# Reading a nanobody's interface with toxin Y4kP

The target is the bacterial toxin Y4kP, and the starting binder is a 119-residue nanobody. All structures and binding outcomes here come from computation, and none has been measured.

Target sequence: MQVKWTAKAVADLQAIRRHIEQDKALAARKLVLRIIRLIEEDLTHQPGMGRPGRKQGTRELVISGTPYFVPYLVRGSQLVIIRVLHGAMQWPAEPGNVEG

Starting nanobody: QVKLEESGGGLVQAGRSLRLSCAASEHISSLFRMGWFRQAPGKERESVAVIIIPIDITSYADSVKGRFTISRDNAKKTLYLQMNSLKPEDTAVYYCAAANPENTGKWSWGQGTQVTVSS

Co-folded model of the target and the binder:
Amino acid sequence: MQVKWTAKAVADLQAIRRHIEQDKALAARKLVLRIIRLIEEDLTHQPGMGRPGRKQGTRELVISGTPYFVPYLVRGSQLVIIRVLHGAMQWPAEPGNVEG
Amino acid sequence: QVKLEESGGGLVQAGRSLRLSCAASEHISSLFRMGWFRQAPGKERESVAVIIIPIDITSYADSVKGRFTISRDNAKKTLYLQMNSLKPEDTAVYYCAAANPENTGKWSWGQGTQVTVSS
């Protein structure tokens, strides 16, 4: 499958990568790389492996051992990565904030 | 699609250095990934160094760690590979590659530049 990252999903990766403390920065680097690899290597081959998403028509990939999850959808042969969220973050957002 | 043009290859003695350049047709900041790959005769193309642009994370093949450095100049739309302590095993055609956010699993390729390292 072809993988498309929304602008918001790219920004979420950037936010995870940024940390105040150096040891947290190293863990964030490992996490971001793991998320990208899991999507590109596993989710593309099994697009149904995520759970049914909170937003209708979406699925959510839970990142094992972390509080993070990835809302995504399948559009034909395209896998669209909507966001990369910490489980404590609001999702779906207020109606004016939902964009792909 | 992004167009890529490599330069800086050539013949060099083992132990010496080369710097490869890759000119991109669009701003590097609009890309998801860029990297350098190489292919020796009769072998498959292999990753040498890759940078994930939005998060500024680099990775290197084990065979080049500590010797090669990937870098970029956004203003010049140029990606670099600094190759130090070259070995005959580094002899290959070196390719610049890039992927955009619309299809992060698909690479666009340059035409390649030959690097030959003599004993």

Residues are numbered sequentially along each chain, not by an antibody scheme.

The nanobody's CDR2 loop lies against the target's helices, using I52, P54, I55 and I57. CDR3 runs along the target's N-terminal strand, where binder P101 and T104 make backbone hydrogen bonds with target W5 and V3. From CDR1, F32 rests on target W5 and R33 forms a salt bridge with target E40.

Each candidate is built from and compared with the template, meaning the best design so far.

## 1. F32Y

Here's the deal with F32Y: it is predicted to bind worse than the template. Binder F32 leans on target W5, and tyrosine adds a hydroxyl to that ring. The extra polar group may fit poorly, but the candidate has no reliable modelled position to confirm this.

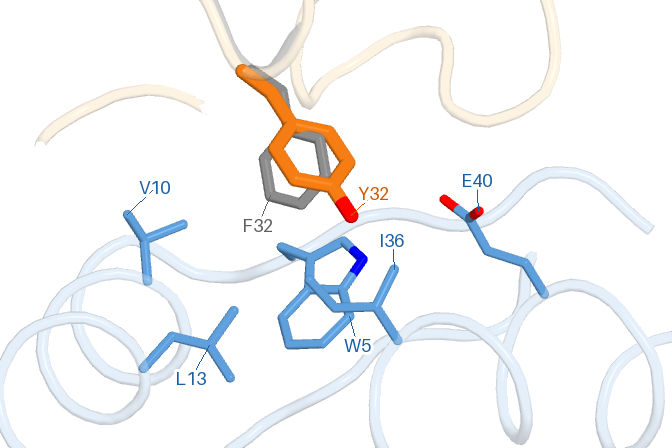
F32Y laid onto the template's pose near target W5 and E40, with the old side chain gray, the new one orange and target residues blue. Only one of the repeated predictions is pictured each time, with dashes for its possible hydrogen bonds; some don't hold up in repeat predictions, and the text doesn't count them.

## 2. I55T, P101F and E102G

The set I55T, P101F and E102G falls short of the template in predicted binding. Binder I55 nestles among target L13, Q14, R17 and V32, P101 bonds to the target strand, and E102 pairs with target K4. The candidate gives up hydrophobic surface, proline's rigidity and a charge together, and its placement is uncertain, so no single change can be blamed.

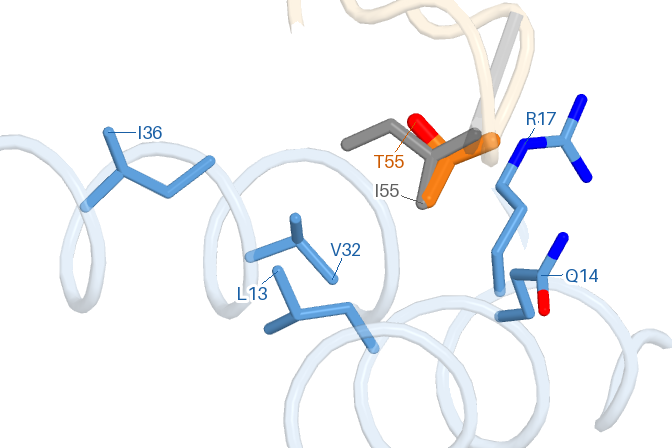
I55T beside target L13, Q14, R17 and V32.

## 3. T104E

As a result of T104E, predicted affinity decreases. Besides its backbone bond, binder T104 touches target W5 and hydrogen-bonds to target E40. No dependable complex emerges, but glutamate would plausibly be repelled by that acidic neighbour.

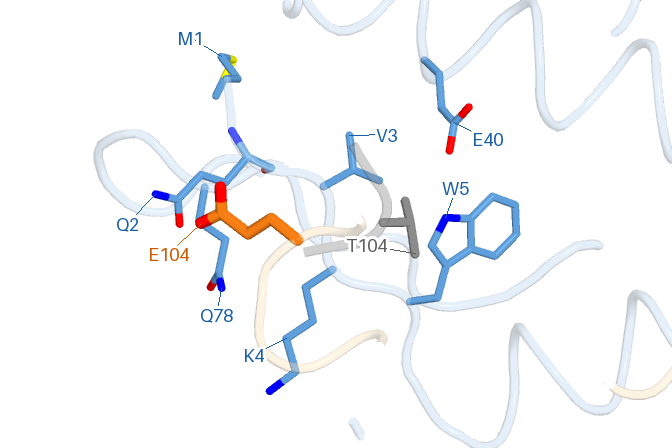
T104E laid onto the template's pose near target V3, W5 and E40.

## 4. D56N, I57P and T104V

The binder carrying D56N, I57P and T104V underperforms the template in modelled binding. Binder D56 only grazes target R17, while I57 lies against target R17, R29 and L33. Proline could distort CDR2, and valine lacks the hydroxyl that T104 can offer target E40. With the new arrangement unresolved, either might matter.

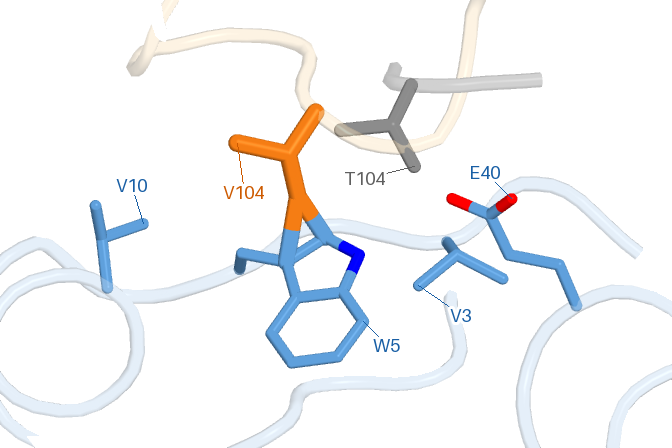
T104V among target V3, W5, V10 and E40.

## 5. R33S

Variant R33S, assessed against the target, gives a predicted loss in affinity. Serine is short and neutral, so it cannot replace the arginine's salt bridge to target E40. That is a likely cause, although the candidate cannot be placed with confidence.

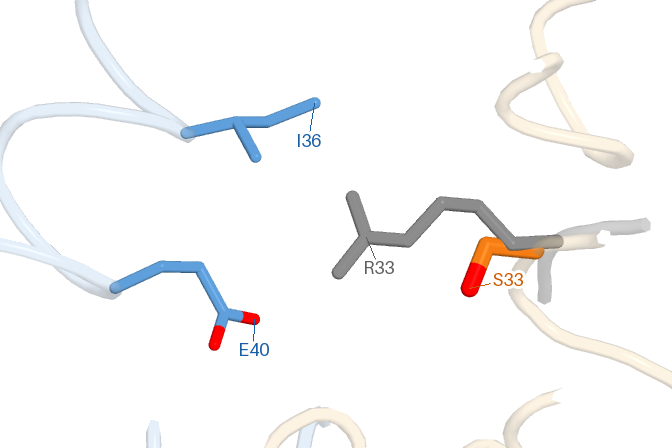
R33S near target I36 and E40.

## 6. P54L, I55L and D56E

With P54L, I55L and D56E, the story is that predicted binding stays about the same. Binder L54 keeps target V10 and the backbone bond to Q14, but stops packing against Q14. L55 retains target L13 and Q14, loses V32, and now meets R17 through a backbone bond. E56 remains peripheral.

Elsewhere, binder I52 loses target I36, and P101 loses its bond to target W5. CDR2 seems to tolerate similar chemistry without profiting from it, and the template stays.

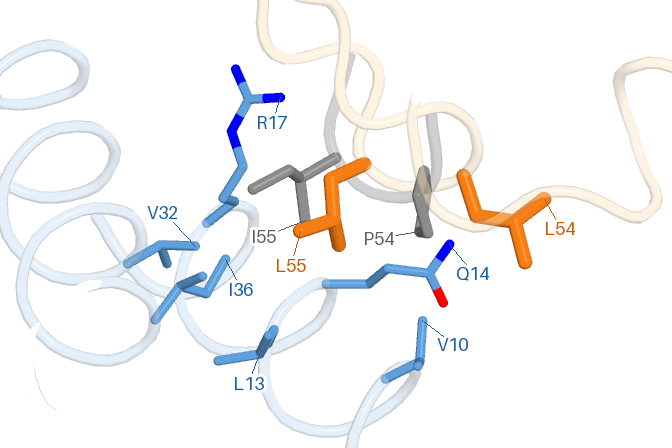
I55L and P54L beside target V10, L13, Q14 and R17.

## 7. I52V

Set against the template, I52V comes out behind in computed binding. Binder I52 touches target I36, and valine, one carbon smaller, may not reach this hydrophobic patch. The modelled complex is too uncertain to check.

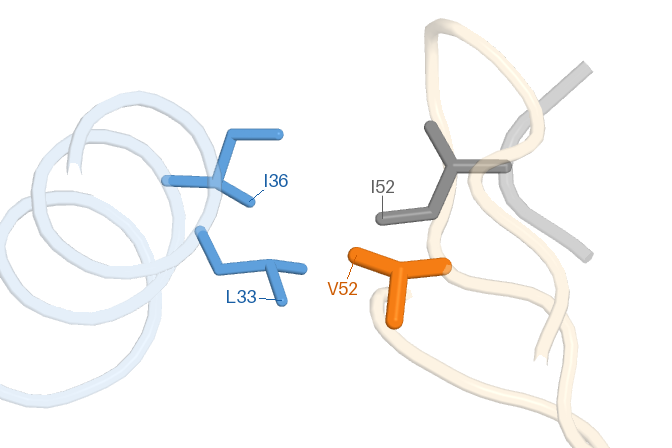
I52V facing target L33 and I36.

## 8. T104N

With T104N, expected affinity drops. Asparagine can hydrogen-bond, but it lacks threonine's compact, branched shape, and no clear binding geometry emerges. Together with the glutamate and valine candidates, this suggests that the site by target V3, W5 and E40 suits both threonine's shape and its hydroxyl.

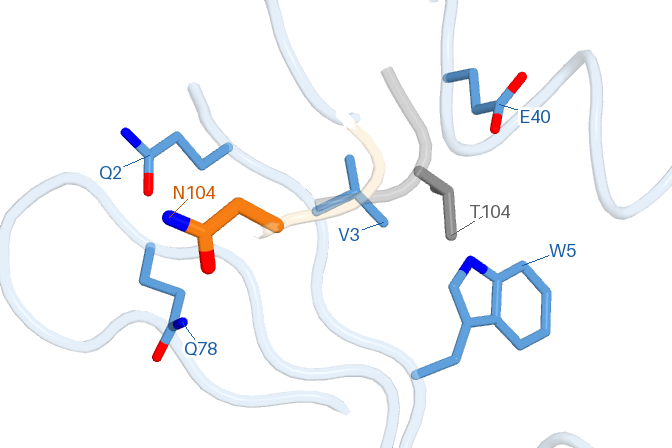
T104N laid onto the template's pose near target V3, W5 and E40.

## 9. N103H

Carrying N103H, the binder trails the template in predicted binding. Binder N103 sits against target Q2, near the start of the strand. A bulkier ring may be awkward there, but without a trustworthy structure the cause remains open.

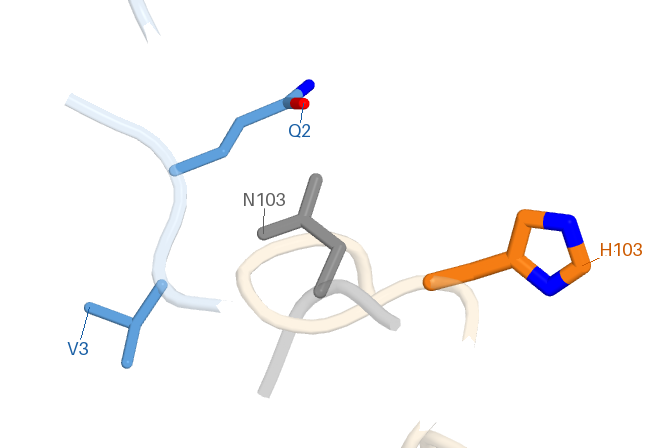
N103H next to target Q2 and V3.

## 10. R33K, I57W and N103H

For R33K, I57W and N103H, the computed result is a loss in affinity. Lysine keeps the charge facing target E40 but has less reach, while tryptophan adds bulk by target R17, R29 and L33. The candidate's position is unsettled, and since N103H is unfavorable alone, the other two cannot be judged separately.

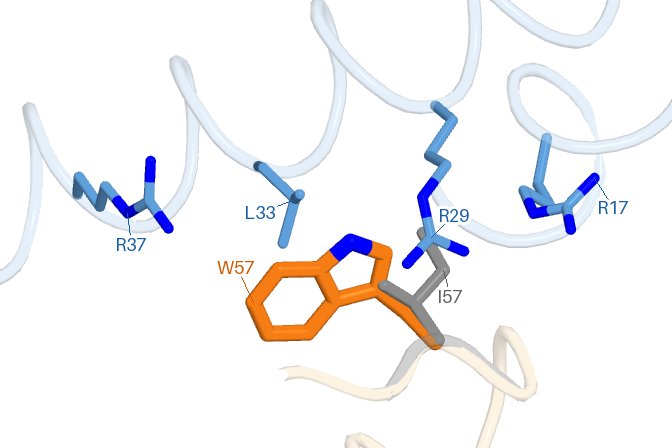
I57W laid onto the template's pose near target R17, R29, L33 and R37.

## 11. I52Y, I55W and E102S

Here's how I52Y, I55W and E102S turn out: the candidate is predicted to bind far better. Binder W55 keeps isoleucine's packing with target L13, Q14 and V32 and extends to W5, V10 and I36. It also hydrogen-bonds to the backbone of target V10, while its own backbone bonds to target R17. Binder Y52 covers target L33 as well as I36, and F32 gains contact with target E40.

There are costs. Binder S102 gives up the salt bridge to target K4, P54 stops packing against target Q14, and P101 and T104 lose their contacts with target W5. Fuller aromatic coverage of the helices probably outweighs these losses, though the substitutions arrive together. All three enter the template.

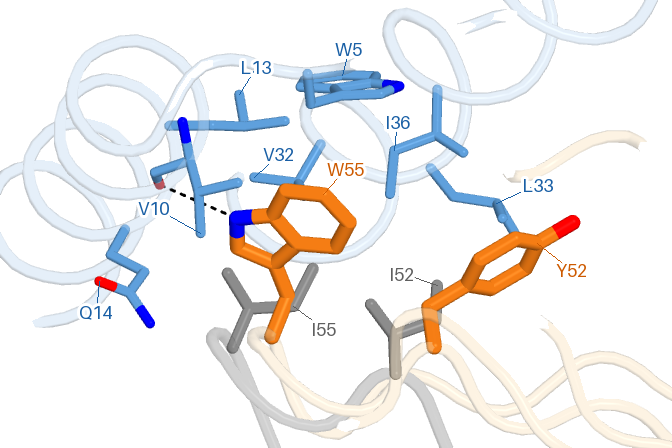
I55W and I52Y against target W5, V10, L13, V32, L33 and I36.

## 12. G105S

Substitution G105S outperforms the template in predicted binding. Glycine only brushes target E40, whereas binder S105 hydrogen-bonds to the backbone of target M1, touches V3 and makes a backbone bond to E40. Binder T104 also regains target W5. A small polar side chain appears to fasten CDR3 to the target's N-terminus, and S105 is carried forward.

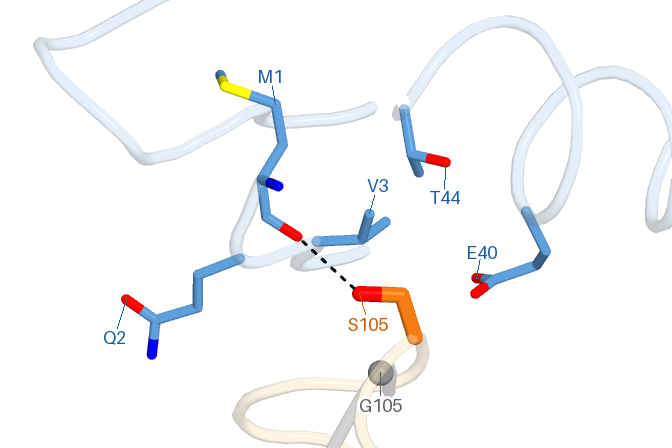
G105S near target M1, V3 and E40.

## 13. W107Y

Following W107Y, predicted affinity increases. Neither residue at this CDR3 position makes lasting contact with the target. Binder P101 recovers its backbone bond to target W5, while N103 loses a bond to target V3, and T104 and S105 lose packing with target W5 and V3 respectively. These contacts don't explain the gain, which may reflect loop shape. Y107 joins the template.

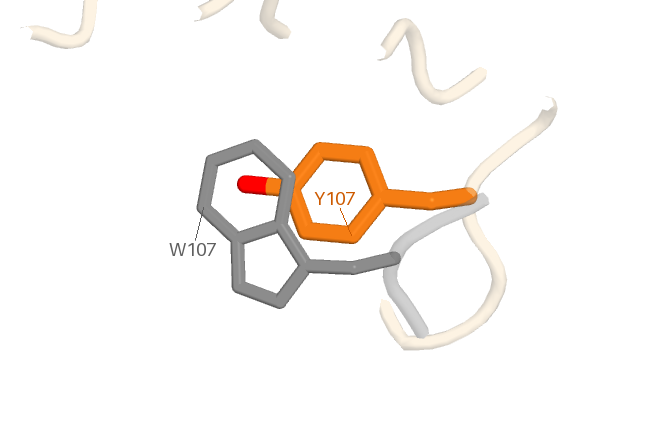
W107Y, with no target residue close enough to draw.

## 14. W55Q

The binder with W55Q falls far below the template in modelled binding. Glutamine keeps target L13, V32 and the backbone bond to R17, but loses packing with W5, V10, Q14 and I36, along with the bond to V10. Binder F32 shifts from target E40 to V10 and I36, and N103 regains its bond to target V3, evidently without compensating. This single substitution supports tryptophan's broad ring as a central anchor.

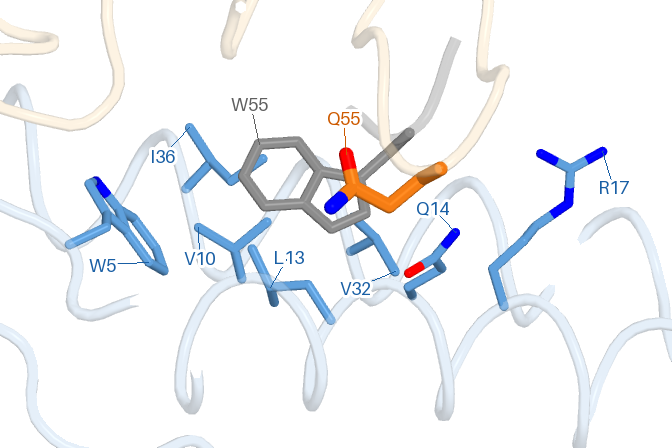
W55Q among target W5, V10, L13, V32 and I36.

## 15. F32Y

Variant F32Y, now tried on the current template, shows a large loss in predicted affinity. Binder Y32 keeps its packing and adds hydrogen bonds to target W5 and E40. Binder Y52 also bonds to E40, and D56 to target R17.

However, binder P54 loses target V10, and T58 and P101 lose their backbone bonds to target R29 and W5. Accommodating the hydroxyl may pull both loops out of place, so new hydrogen bonds need not make a better interface.

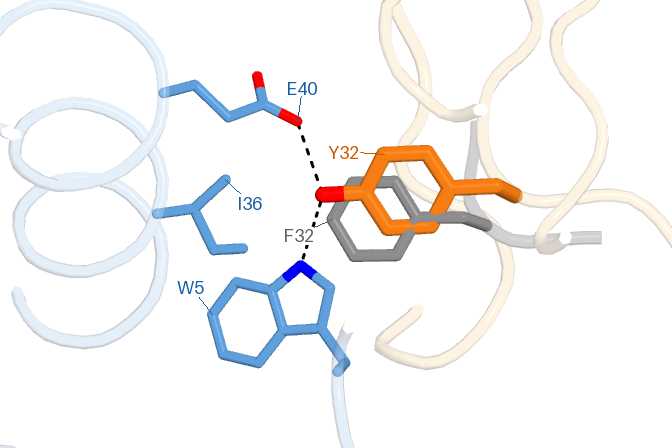
F32Y beside target W5, I36 and E40.

## 16. S102R

The upshot of S102R is far worse predicted binding. Binder S102 lightly touches target V3 and K4, and arginine only skims Q2. The backbone bonds from binder P101 and T104 to the target strand disappear, as does P54's contact with target V10. A positive charge near target K4 may push CDR3 away.

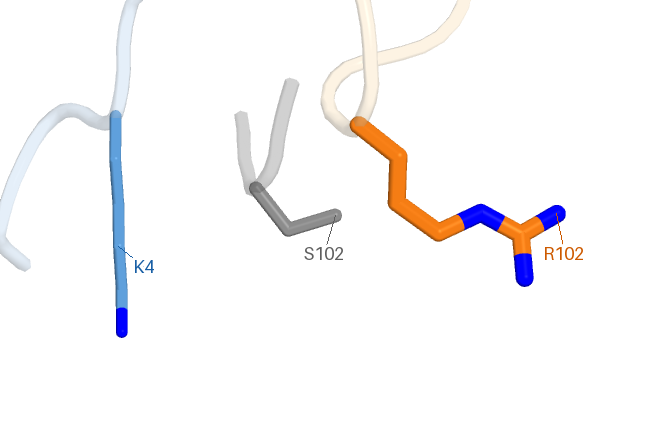
S102R near target K4.

## 17. P101W, S102D and T104F

Together, P101W, S102D and T104F stand far behind the template in computed binding. Aspartate could in principle suit target K4, but large rings now replace both compact residues that pair with target W5 and V3, and the hydroxyl facing target E40 is gone. Crowding is plausible, though no reliable complex shows which change matters.

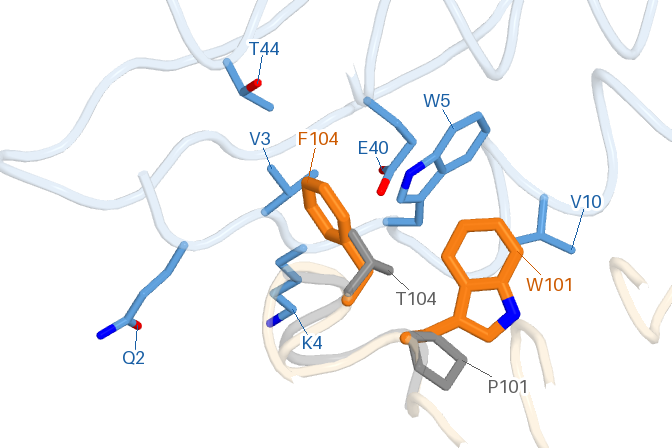
T104F and P101W laid onto the template's pose near target V3, K4, W5 and E40.

## 18. I57Y

As a result of I57Y, expected affinity falls sharply. In the template, binder I57 fits among target R17, R29, V32 and L33. The candidate finds no convincing placement. As the earlier tryptophan candidate hints, this site may lack room for an aromatic ring.

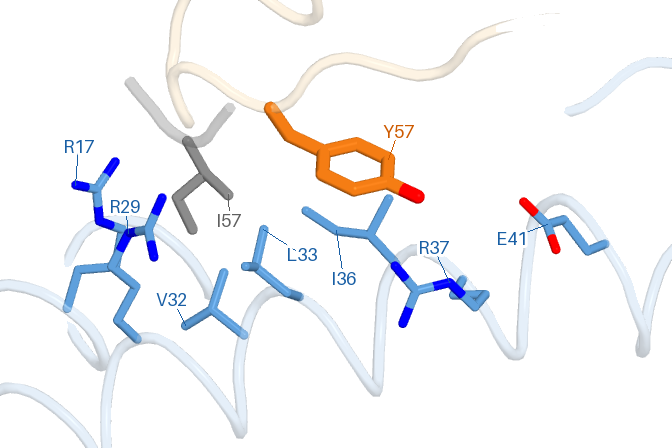
I57Y among target R17, R29, V32 and L33.

## 19. R33E

Bearing R33E, the binder greatly underperforms the template in predicted binding. The salt bridge to target E40 vanishes, glutamate finds no steady partner, and binder S105 loses its bond to target M1. Like R33S, this points to a need for positive charge opposite E40.

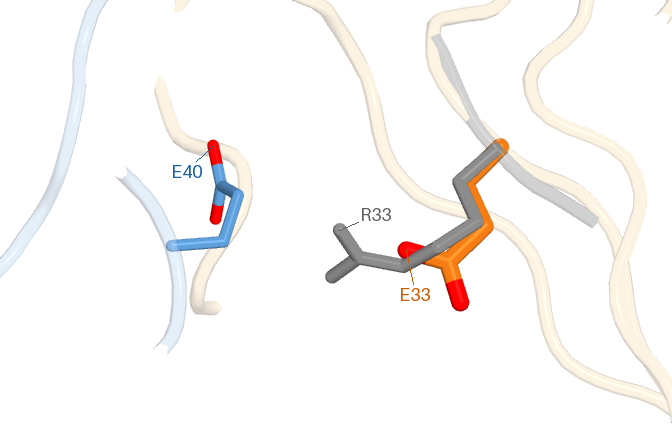
R33E opposite target E40.

## What this target wants from a binder

The best design is candidate 13, which carries I52Y, I55W, E102S, G105S and W107Y. It is predicted to bind far better than the starting nanobody, with a confidently modelled interface.

Final nanobody: QVKLEESGGGLVQAGRSLRLSCAASEHISSLFRMGWFRQAPGKERESVAVIYIPWDITSYADSVKGRFTISRDNAKKTLYLQMNSLKPEDTAVYYCAAANPSNTSKYSWGQGTQVTVSS

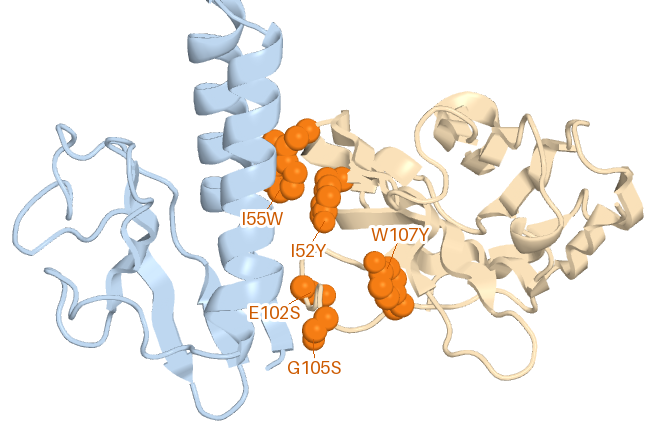
The final complex, with the target pale blue, the binder pale orange and side chains that differ from the start as orange spheres.

Against the target's helices, the predictions favor hydrophobic side chains sized to each site. Tryptophan at binder position 55 has the clearest support, spanning target W5, V10, L13, Q14, V32 and I36. Isoleucine suits position 57, and tyrosine at 52 covers target L33 and I36, although its contribution is never isolated.

Around target W5 and E40, they favor phenylalanine at binder position 32 and arginine at 33. Along the target strand, they favor compact binder residues that preserve backbone pairing: P101, N103, T104 and S105. Serine is acceptable at 102, and tyrosine at 107 seems to help indirectly.

The predictions argue against tyrosine at binder positions 32 and 57, shrinking the side chains at 52 or 55, and adding bulk along the strand. They also disfavor placing like charges together, whether an acid near target E40 or an arginine near target K4.